The target was the PapB/FocB family fimbrial expression transcriptional regulator from Escherichia coli.

Target sequence: MKRFWSTYVSSSSVILPGKMDKELFHKLIGISGIHSQKVVQALEDYCVNGYDRKQPCDRNNVSYSYFSVSLKKLQLLNKSVIDITSYYMRFLTSSAED

Starting minibinder sequence: SLEEKKERMLEKVRRGISAIRKALKALAAKLIESEEERERAFKLIDRIADLFSFLFKRQIEEMFEELEAQ

This is the structural model for those sequences.
């Protein structure tokens, strides 16, 4: 994407299908506590590859409710990471004057 | 120059994350007696540090690309 950060920030509370960078997705998963490979693949299909919810859940044998809980967890984590990063960028730009 | 400022910001991020990574691992080493649980904590600390390093780098690079375009 041409504007990684601005696009990432604008979707901070909701992960739209196909809008998440693959490398970022896997880094977030790595700290999320989500360990089920079925759920991780379903989330990747949705967040990174742009499938709707039905195909990832059916293909990976994941209940829609468990998928929704897991996606919510990932969305909350994603928002926290964006907020922290944005906050500290203000200090980096202020303190880099010299 | 803009390139010099960019490199200074990237270096500050590297040093800051390195310091936090070391401090958290030292704390985990004191608080967690189980070697297995301690190693899991170290891996988690590394993953968190890597995630923020990735994001800060991308944001700094994008910011300087925008400044160059002005």
């Amino acid at each position: 994407m041409k504007r990684f950060w601005s696009t990432y920030v604008s979707s901070s509370s909701v992960i739209l299908p196909g809008k998440m960078d693959k490398e970022l997705f896997h880094k977030l998963i790595g700290i999320s506590g989500i360990h089920s490979q079925k759920v991780v693949q379903a989330l990747e299909d949705y967040c990174v590859n742009g499938y709707d919810r039905k195909q990832p859940c059916d293909r990976n044998n994941v209940s829609y409710s468990y998928f929704s809980v897991s996606l919510k967890k990932l969305q909350l984590l994603n928002k926290s990471v964006i907020d922290i990063t944005s906050y500290y960028m203000r200090f980096l730009t202020s303190s880099a004057e010299d | 120059s803009l390139e010099e400022k960019k490199e200074r910001m990237l270096e500050k991020v590297r040093r800051g994350i390195s310091a936090i990574r070391k401090a958290l691992k030292a704390l985990a080493a004191k608080l967690i007696e189980s070697e297995e649980e301690r190693e899991r904590a170290f891996k988690l600390i590394d993953r968190i540090a890597d995630l923020f390093s990735f994001l800060f780098k991308r944001q700094i690079e994008e910011m300087f690309e925008e400044l160059e375009a002005q």

All structures and binding outcomes below were predicted by computation, and none was measured in an experiment.

## Mutant 1: Asp50 and Leu55

The starting binder, the first template, received aspartate 50 to asparagine and leucine 55 to alanine, both in helix 2. Asp50 had grazed target Lys27, while Leu55 had rested against target Phe4, Tyr8 and Leu24. With these mutations, binding was predicted to weaken sharply.

No reliable bound arrangement emerged. Shortening a leucine that filled a hydrophobic patch was the likelier cause, though the mutations were not separated.

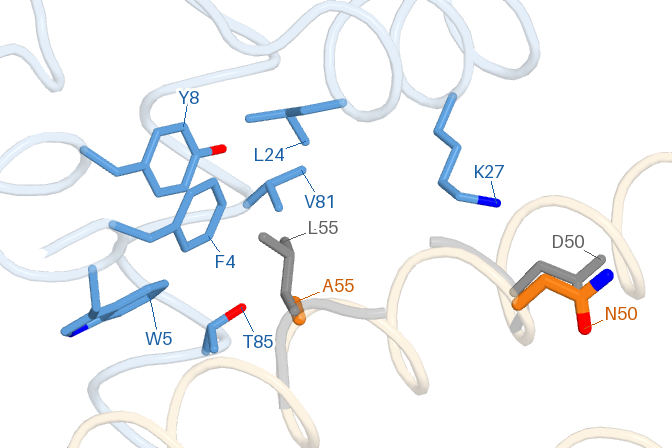
Leucine 55 to alanine and aspartate 50 to asparagine, overlaid on the template pose near target Phe4, Tyr8, Leu24 and Lys27, with old side chains gray, new ones orange and target residues blue. The close-ups each come from a single predicted structure, whose polar contacts are dashed; the text follows the consensus of the predictions, so the two can differ.

## Mutant 2: Arg47 and Gln59

Arginine 47 to lysine was paired with glutamine 59 to proline. Arg47 had hydrogen-bonded to the backbone of target Gly30, and Gln59 had touched target Trp5 and Met89. Once the binder took on both, its modelled engagement was impaired.

Lys47 reached Gly30 without the hydrogen bond. Pro59 kept its partners, but binder Met9 and Ile60 lost contacts, possibly because proline, lacking a backbone amide hydrogen, strained helix 2.

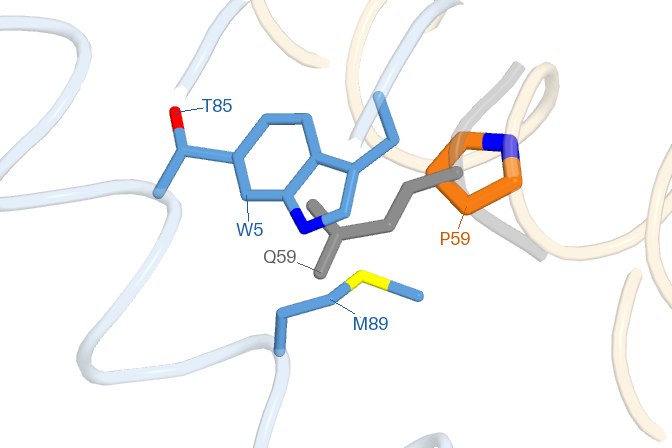
Glutamine 59 to proline beside target Trp5, Thr85 and Met89.

## Mutant 3: Phe56 and Glu62

The mutations were phenylalanine 56 to asparagine and glutamate 62 to aspartate. Phe56 had spanned target Thr85, Tyr88, Met89 and Leu92; Glu62 had met target Arg3 and Trp5, hydrogen-bonding to the latter's backbone. Predicted binding trailed that of the template.

Asn56 retained only Met89, and Asp62 touched only target Phe4. A small amide probably could not cover the ring's largely nonpolar patch, and the shorter acid apparently fell short of the backbone.

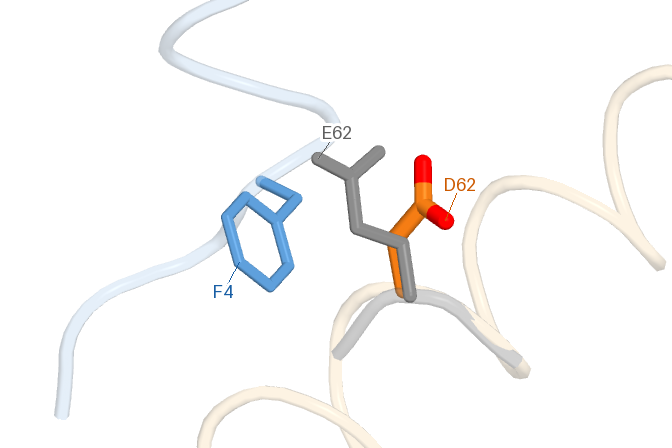
Glutamate 62 to aspartate near target Phe4, with the template overlaid on the mutant pose.

## Mutant 4: Met9 and Gln59

Methionine 9 to phenylalanine, in helix 1, accompanied glutamine 59 to phenylalanine. Met9 had contacted target Leu92, Thr93 and Ala96, and Gln59 target Trp5 and Met89. With both applied, binding was expected to persist about unchanged.

Phe9 kept Leu92 and Ala96, and Phe59 kept both partners. Binder Val13 and Phe56 left Leu92, and binder Lys12 lost a hydrogen bond to target Ser95, perhaps offsetting any benefit from the rings.

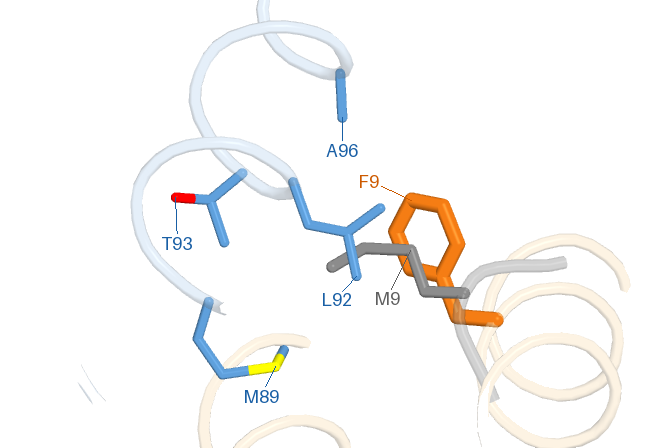
Methionine 9 to phenylalanine beside target Leu92, Thr93 and Ala96.

## Mutant 5: Val13 and Leu55

This mutant combined valine 13 to proline with leucine 55 to valine. Val13 had touched target Leu92, and Leu55 target Phe4, Tyr8 and Leu24. The binder's computed engagement was preserved.

Pro13 still met Leu92, while Val55 switched to target Trp5, Val81 and Thr85. A branched hydrophobic side chain at 55 seemed able to find alternative packing.

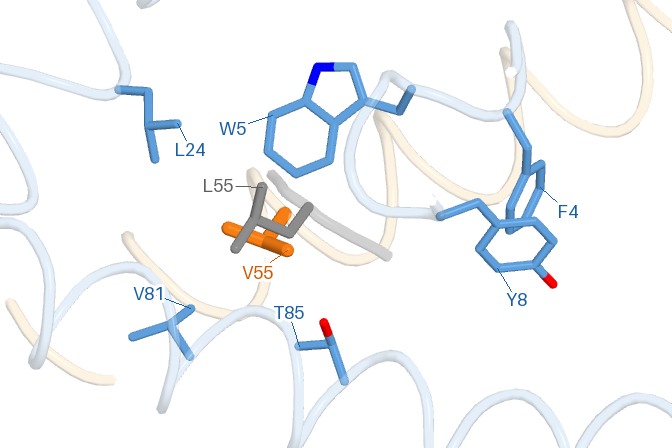
Leucine 55 to valine among target Phe4, Trp5, Tyr8, Leu24, Val81 and Thr85.

## Mutant 6: Gln59 and Met63

Glutamine 59 to tyrosine and methionine 63 to tyrosine altered neighbouring turns of helix 2. Gln59 had lain against target Trp5 and Met89, and Met63 against target Met89 and Thr93. Predicted binding surpassed that of the template, and this mutant replaced it.

Tyr59 kept both partners, and Tyr63 leaned on Thr93 and hydrogen-bonded to its backbone. That bond and the added aromatic surface may together have outweighed contacts lost at target Leu92 and Ser95.

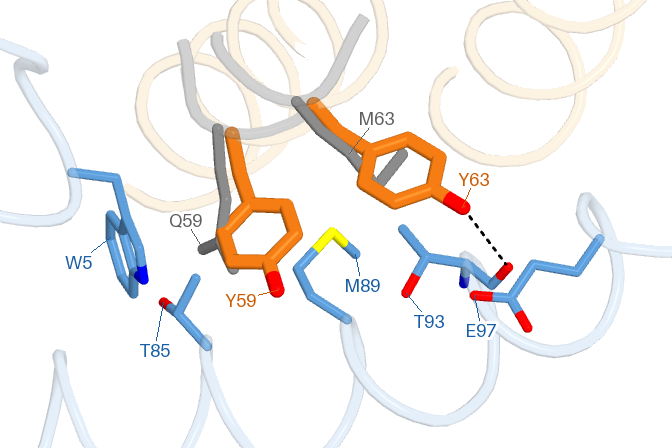
Glutamine 59 to tyrosine and methionine 63 to tyrosine near target Trp5, Met89 and Thr93.

## Mutant 7: Leu44 and Tyr63

The new template received leucine 44 to methionine and tyrosine 63 to histidine. Leu44 had touched target Ile31, and Tyr63 had hydrogen-bonded to target Thr93. With these in place, binding was predicted to hold roughly steady.

Met44 and His63 kept the same neighbours, but the Thr93 hydrogen bond disappeared, suggesting that it was not essential.

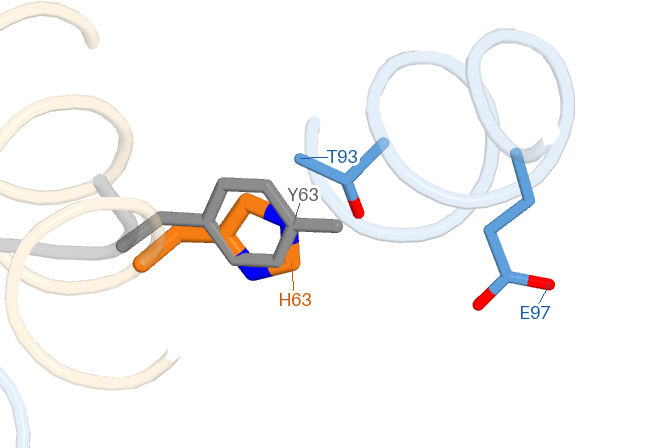
Tyrosine 63 to histidine beside target Thr93 and Glu97.

## Mutant 8: Leu55 and Tyr59

Leucine 55 to phenylalanine came with tyrosine 59 to methionine. Leu55 had contacted target Phe4, Tyr8 and Leu24, and Tyr59 target Trp5 and Met89. When the binder took these on, its predicted engagement was severely impaired.

Phe55 faced target Leu24, Val81, Ile82 and Thr85, while Met59 added target Tyr8 and Thr85. Binder Arg58 and Glu62 lost contacts at target Arg3 and Phe4. The bulkier ring may have upset the fit around the target's N-terminus.

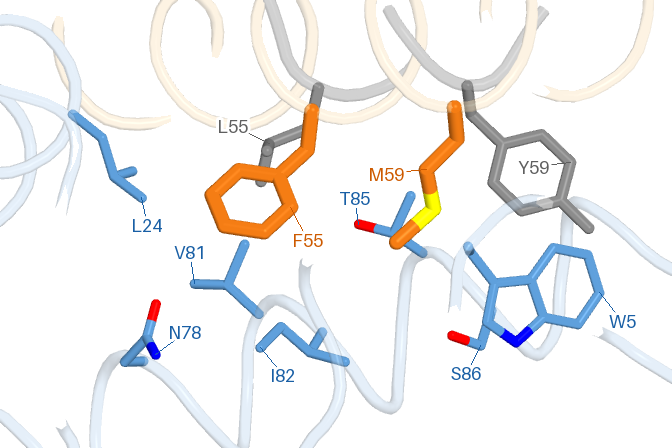
Leucine 55 to phenylalanine and tyrosine 59 to methionine among target Trp5, Leu24, Val81, Ile82, Thr85 and Met89.

## Mutant 9: Phe52 and Arg58

The mutations were phenylalanine 52 to isoleucine and arginine 58 to lysine. Phe52 had covered target Val81 and Ile84; Arg58 had touched target Phe4 and formed a salt bridge with target Asp21. Modelled binding fell far behind that of the template.

Ile52 only brushed target Thr85, and Lys58 kept the salt bridge but lost Phe4. Conserving hydrophobicity and charge was apparently insufficient without the reach and flat surfaces of the original side chains.

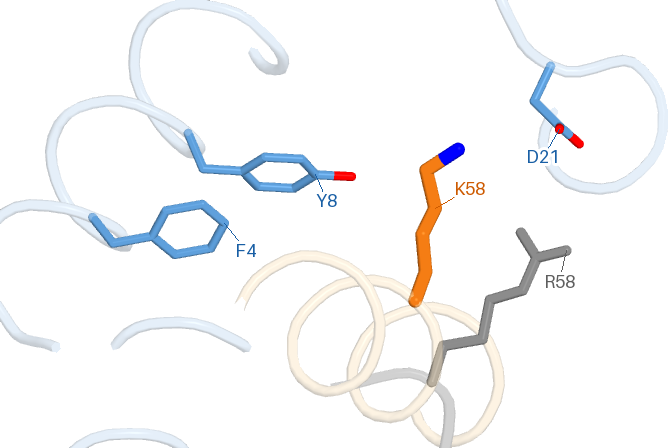
Arginine 58 to lysine near target Phe4, Tyr8 and Asp21.

## Mutant 10: Ile48 and Asp50

Isoleucine 48 to alanine was combined with aspartate 50 to tyrosine. Ile48 had rested on target Ile31, and Asp50 had skimmed target Lys27. With both applied, binding was expected to weaken.

Ala48 scarcely reached Ile31, and Tyr50 remained marginal at Lys27. Lost hydrophobic cover over Ile31 was the simplest reading.

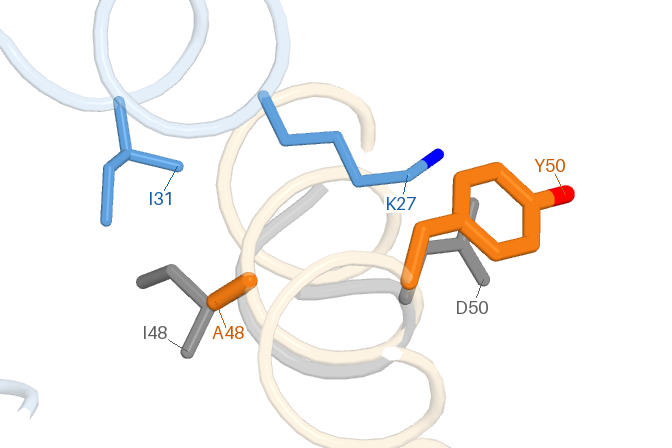
Isoleucine 48 to alanine and aspartate 50 to tyrosine beside target Lys27 and Ile31.

## Mutant 11: Lys12 and Arg47

This mutant carried lysine 12 to leucine and arginine 47 to tyrosine. Lys12 had grazed target Leu92, while Arg47 had hydrogen-bonded to the backbone of target Gly30. The binder's computed engagement was reduced.

Leu12 made no firmer contact, and Tyr47 touched Gly30 without bonding to it. Losing arginine's hydrogen bond or positive charge may have contributed, though neither was isolated.

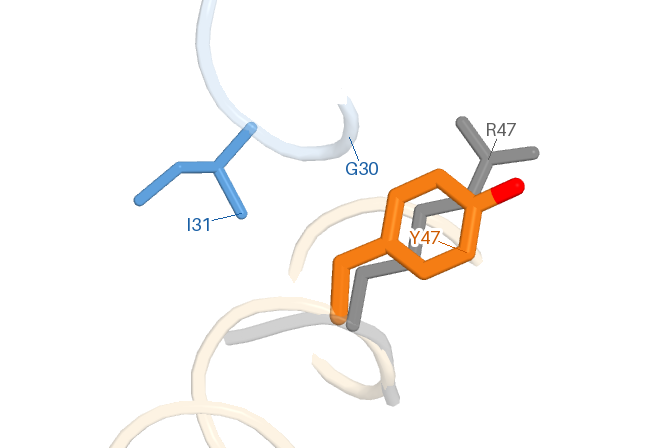
Arginine 47 to tyrosine beside target Gly30 and Ile31.

## Mutant 12: Leu55 and Tyr59

Leucine 55 to valine returned, now with tyrosine 59 to leucine. Leu55 had met target Phe4, Tyr8 and Leu24, and Tyr59 target Trp5 and Met89. Predicted binding resembled that of the template.

Val55 touched only target Thr85, whereas Leu59 kept Trp5 and Met89 and picked up Phe4. The leucine may have made up for some of the packing that valine gave away.

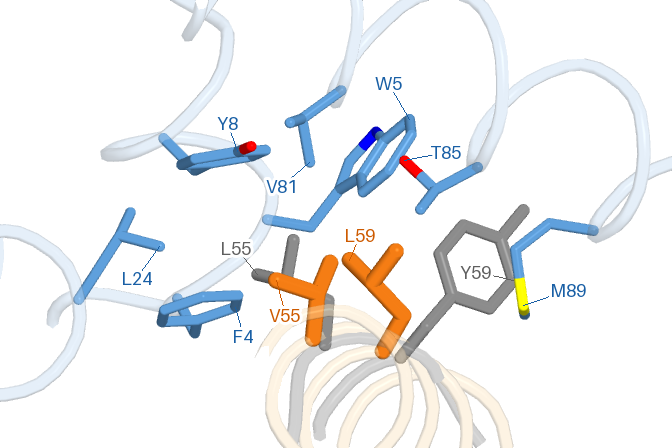
Leucine 55 to valine and tyrosine 59 to leucine among target Phe4, Trp5, Tyr8, Thr85 and Met89.

## Mutant 13: Lys12 and Gly16

Helix 1 received lysine 12 to isoleucine and glycine 16 to asparagine. Lys12 had only brushed target Leu92, and Gly16 had lacked a stable partner. With these mutations, binding was predicted to strengthen, and the mutant became the template.

Ile12 settled against Leu92, and Asn16 hydrogen-bonded to target Tyr88, which binder Val13 now touched too. The pair probably helped by engaging helix 1 more fully.

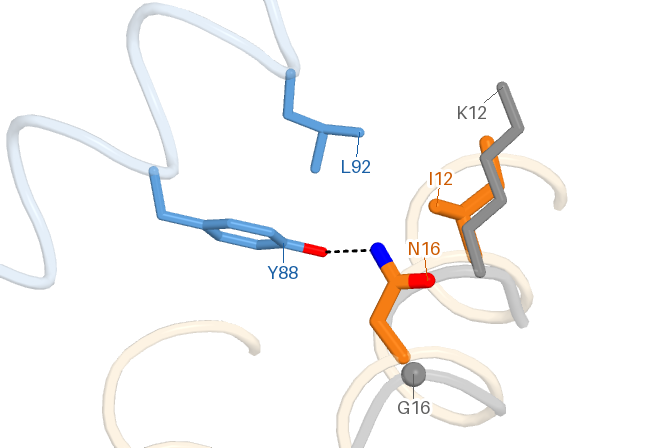
Lysine 12 to isoleucine and glycine 16 to asparagine beside target Tyr88 and Leu92.

## Mutant 14: Phe52 and Glu66

Phenylalanine 52 to tryptophan accompanied glutamate 66 to tyrosine. Phe52 had covered target Val81 and Ile84, and Glu66 had formed a salt bridge with target Arg3. Once the binder carried both, its modelled engagement was greatly impaired.

Trp52 kept only Ile84, and Tyr66 traded the salt bridge for contact with target Phe4. The newly gained helix 1 contacts vanished too, suggesting that the larger indole might have wedged the surfaces apart.

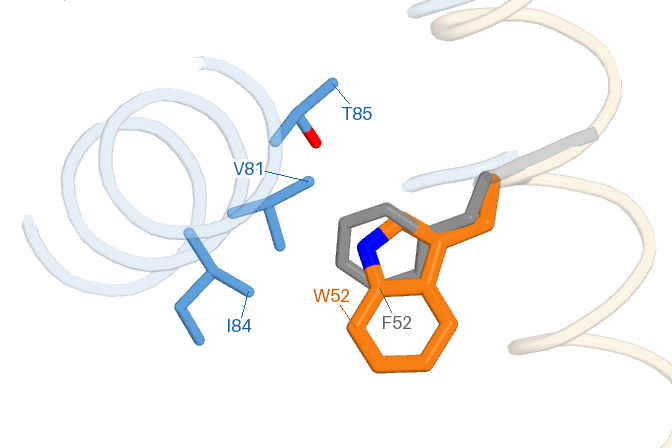
Phenylalanine 52 to tryptophan near target Val81, Ile84 and Thr85.

## Mutant 15: Arg21 and Tyr59

The mutations were arginine 21 to glutamate and tyrosine 59 to leucine. Arg21, in helix 1, had made no lasting target contact; Tyr59 had touched target Trp5 and Met89. Predicted binding exceeded that of the template, and both mutations were carried forward.

Leu59 added target Val9, while Glu21 stayed out of contact. Binder Asp50 gained a salt bridge with target Lys27 and binder Phe54 reached Trp5, although binder Met9 and Ile12 lost some packing. Leucine may have allowed a closer fit, but it had brought no net gain in mutant 12, so the charge reversal could also have mattered.

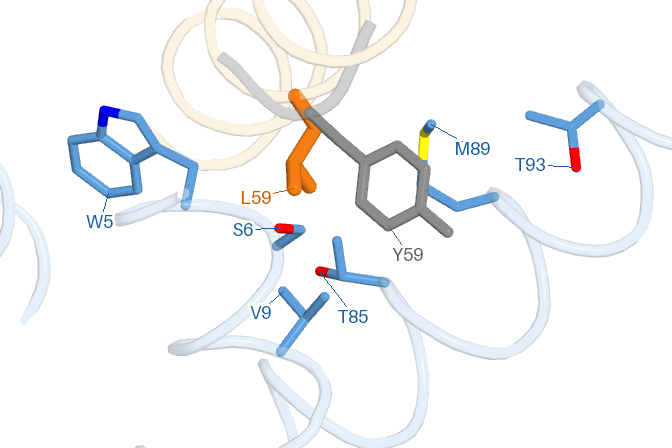
Tyrosine 59 to leucine among target Trp5, Val9 and Met89.

## Mutant 16: Asp50 and Ile60

Aspartate 50 to tryptophan was paired with isoleucine 60 to valine. Asp50 had held the salt bridge to target Lys27, and Ile60 had touched target Met89. With both applied, binding was expected to weaken drastically.

The binder could not be placed with confidence, leaving the cause uncertain. Replacing a charge pair with a bulky ring and trimming the packing at Met89 were both plausible costs.

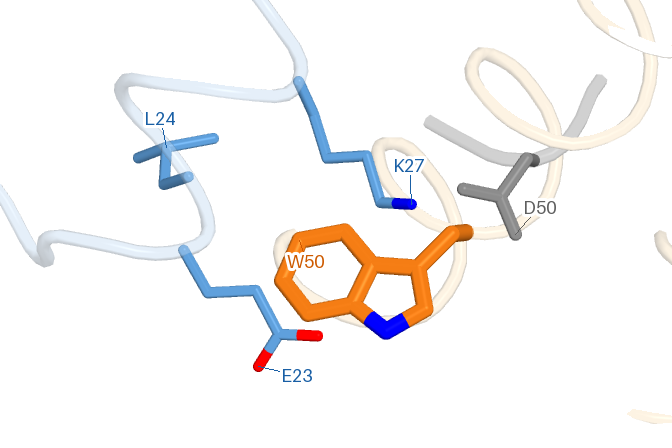
Aspartate 50 to tryptophan near target Glu23, Leu24 and Lys27.

## Mutant 17: Val13 and Arg47

This mutant combined valine 13 to isoleucine with arginine 47 to lysine. Val13 had contacted target Leu92, and Arg47 had hydrogen-bonded to the backbone of target Gly30. The binder's predicted engagement was essentially preserved.

Ile13 only grazed Leu92, Lys47 touched Gly30 without the bond, and binder Glu66 lost its salt bridge to target Arg3. Both polar links therefore seemed dispensable here, which pointed toward proline as the problem in mutant 2.

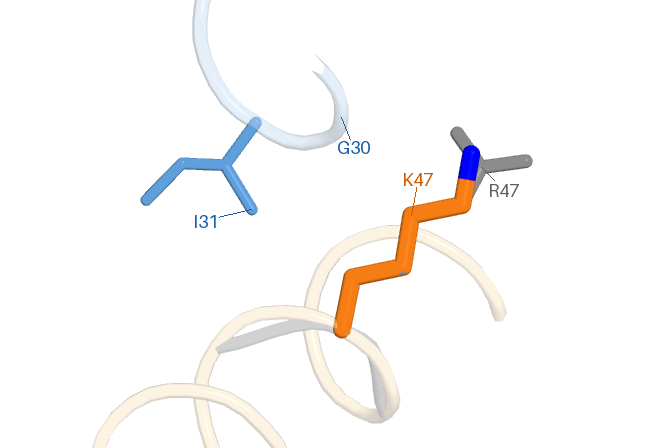
Arginine 47 to lysine beside target Gly30 and Ile31.

## Mutant 18: Ile12 and Leu59

Isoleucine 12 to leucine came with leucine 59 to aspartate. Ile12 had skimmed target Tyr88 and Leu92, and Leu59 had nestled among target Trp5, Val9 and Met89. Computed binding lagged behind that of the template.

Leu12 remained peripheral. Asp59 lost Val9 and hydrogen-bonded to target Tyr8, while binder Phe54 and Leu55 left Trp5. The new bond probably did not repay the cost of placing a charge in hydrophobic surroundings.

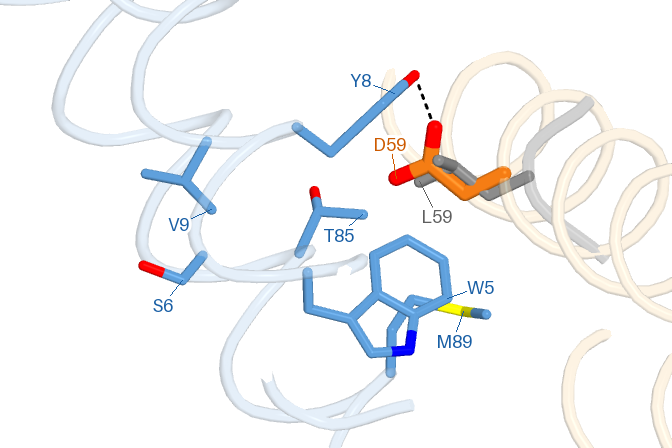
Leucine 59 to aspartate among target Trp5, Tyr8, Val9 and Met89.

## Mutant 19: Asn16 and Leu51

The mutations were asparagine 16 to histidine and leucine 51 to glycine. Asn16 had hydrogen-bonded to target Tyr88, and Leu51 had sat among target Lys27, Leu28, Ile31 and Val81. With these in place, binding was predicted to weaken greatly.

His16 found no stable partner, Gly51 hardly reached Lys27, and the binder shifted on the target. Glycine probably left a cavity and loosened the helix, compounding the lost hydrogen bond.

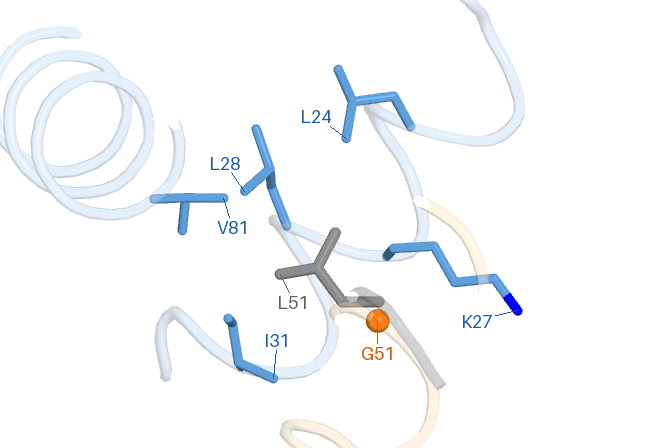
Leucine 51 to glycine among target Lys27, Leu28, Ile31 and Val81.

## Final design

Mutant 15 was the best overall, with predicted binding far above that of the starting binder. It carried lysine 12 to isoleucine, glycine 16 to asparagine, arginine 21 to glutamate, glutamine 59 to leucine and methionine 63 to tyrosine.

Final sequence: SLEEKKERMLEIVRRNISAIEKALKALAAKLIESEEERERAFKLIDRIADLFSFLFKRLIEEYFEELEAQ

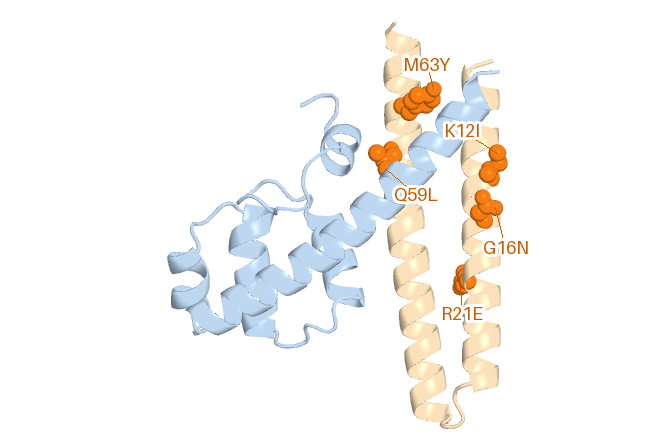
The final complex, with the target pale blue, the binder pale orange and side chains that differ from the start as orange spheres.

## What the predictions favored

Because mutations came in pairs, preferences at single positions remained inferences. The predictions favored a closely fitted hydrophobic face on binder helix 2: Ile48 against target Ile31, Leu51 among target Leu28, Ile31 and Val81, Phe52 over target Val81 and Ile84, and Phe56 across target Thr85, Tyr88 and Met89. Binder position 55 suited leucine or valine. Position 59 accepted several uncharged side chains near target Trp5 and Met89, with leucine in the best design.

Around that core, they favored binder Asn16 bonding to target Tyr88, nonpolar helix 1 residues near target Leu92, and tyrosine or histidine at 63 against target Thr93. The best design also kept binder Asp50 paired with target Lys27, Arg58 and Glu62 against the target's N-terminal segment, and a positive side chain at 47.

The changes to avoid, by these predictions, were shrinking binder positions 48, 51, 52, 55 or 56 until their packing was lost, putting a larger ring at 52 or an aromatic one at 50 or 55, and placing proline or a negative charge at 59.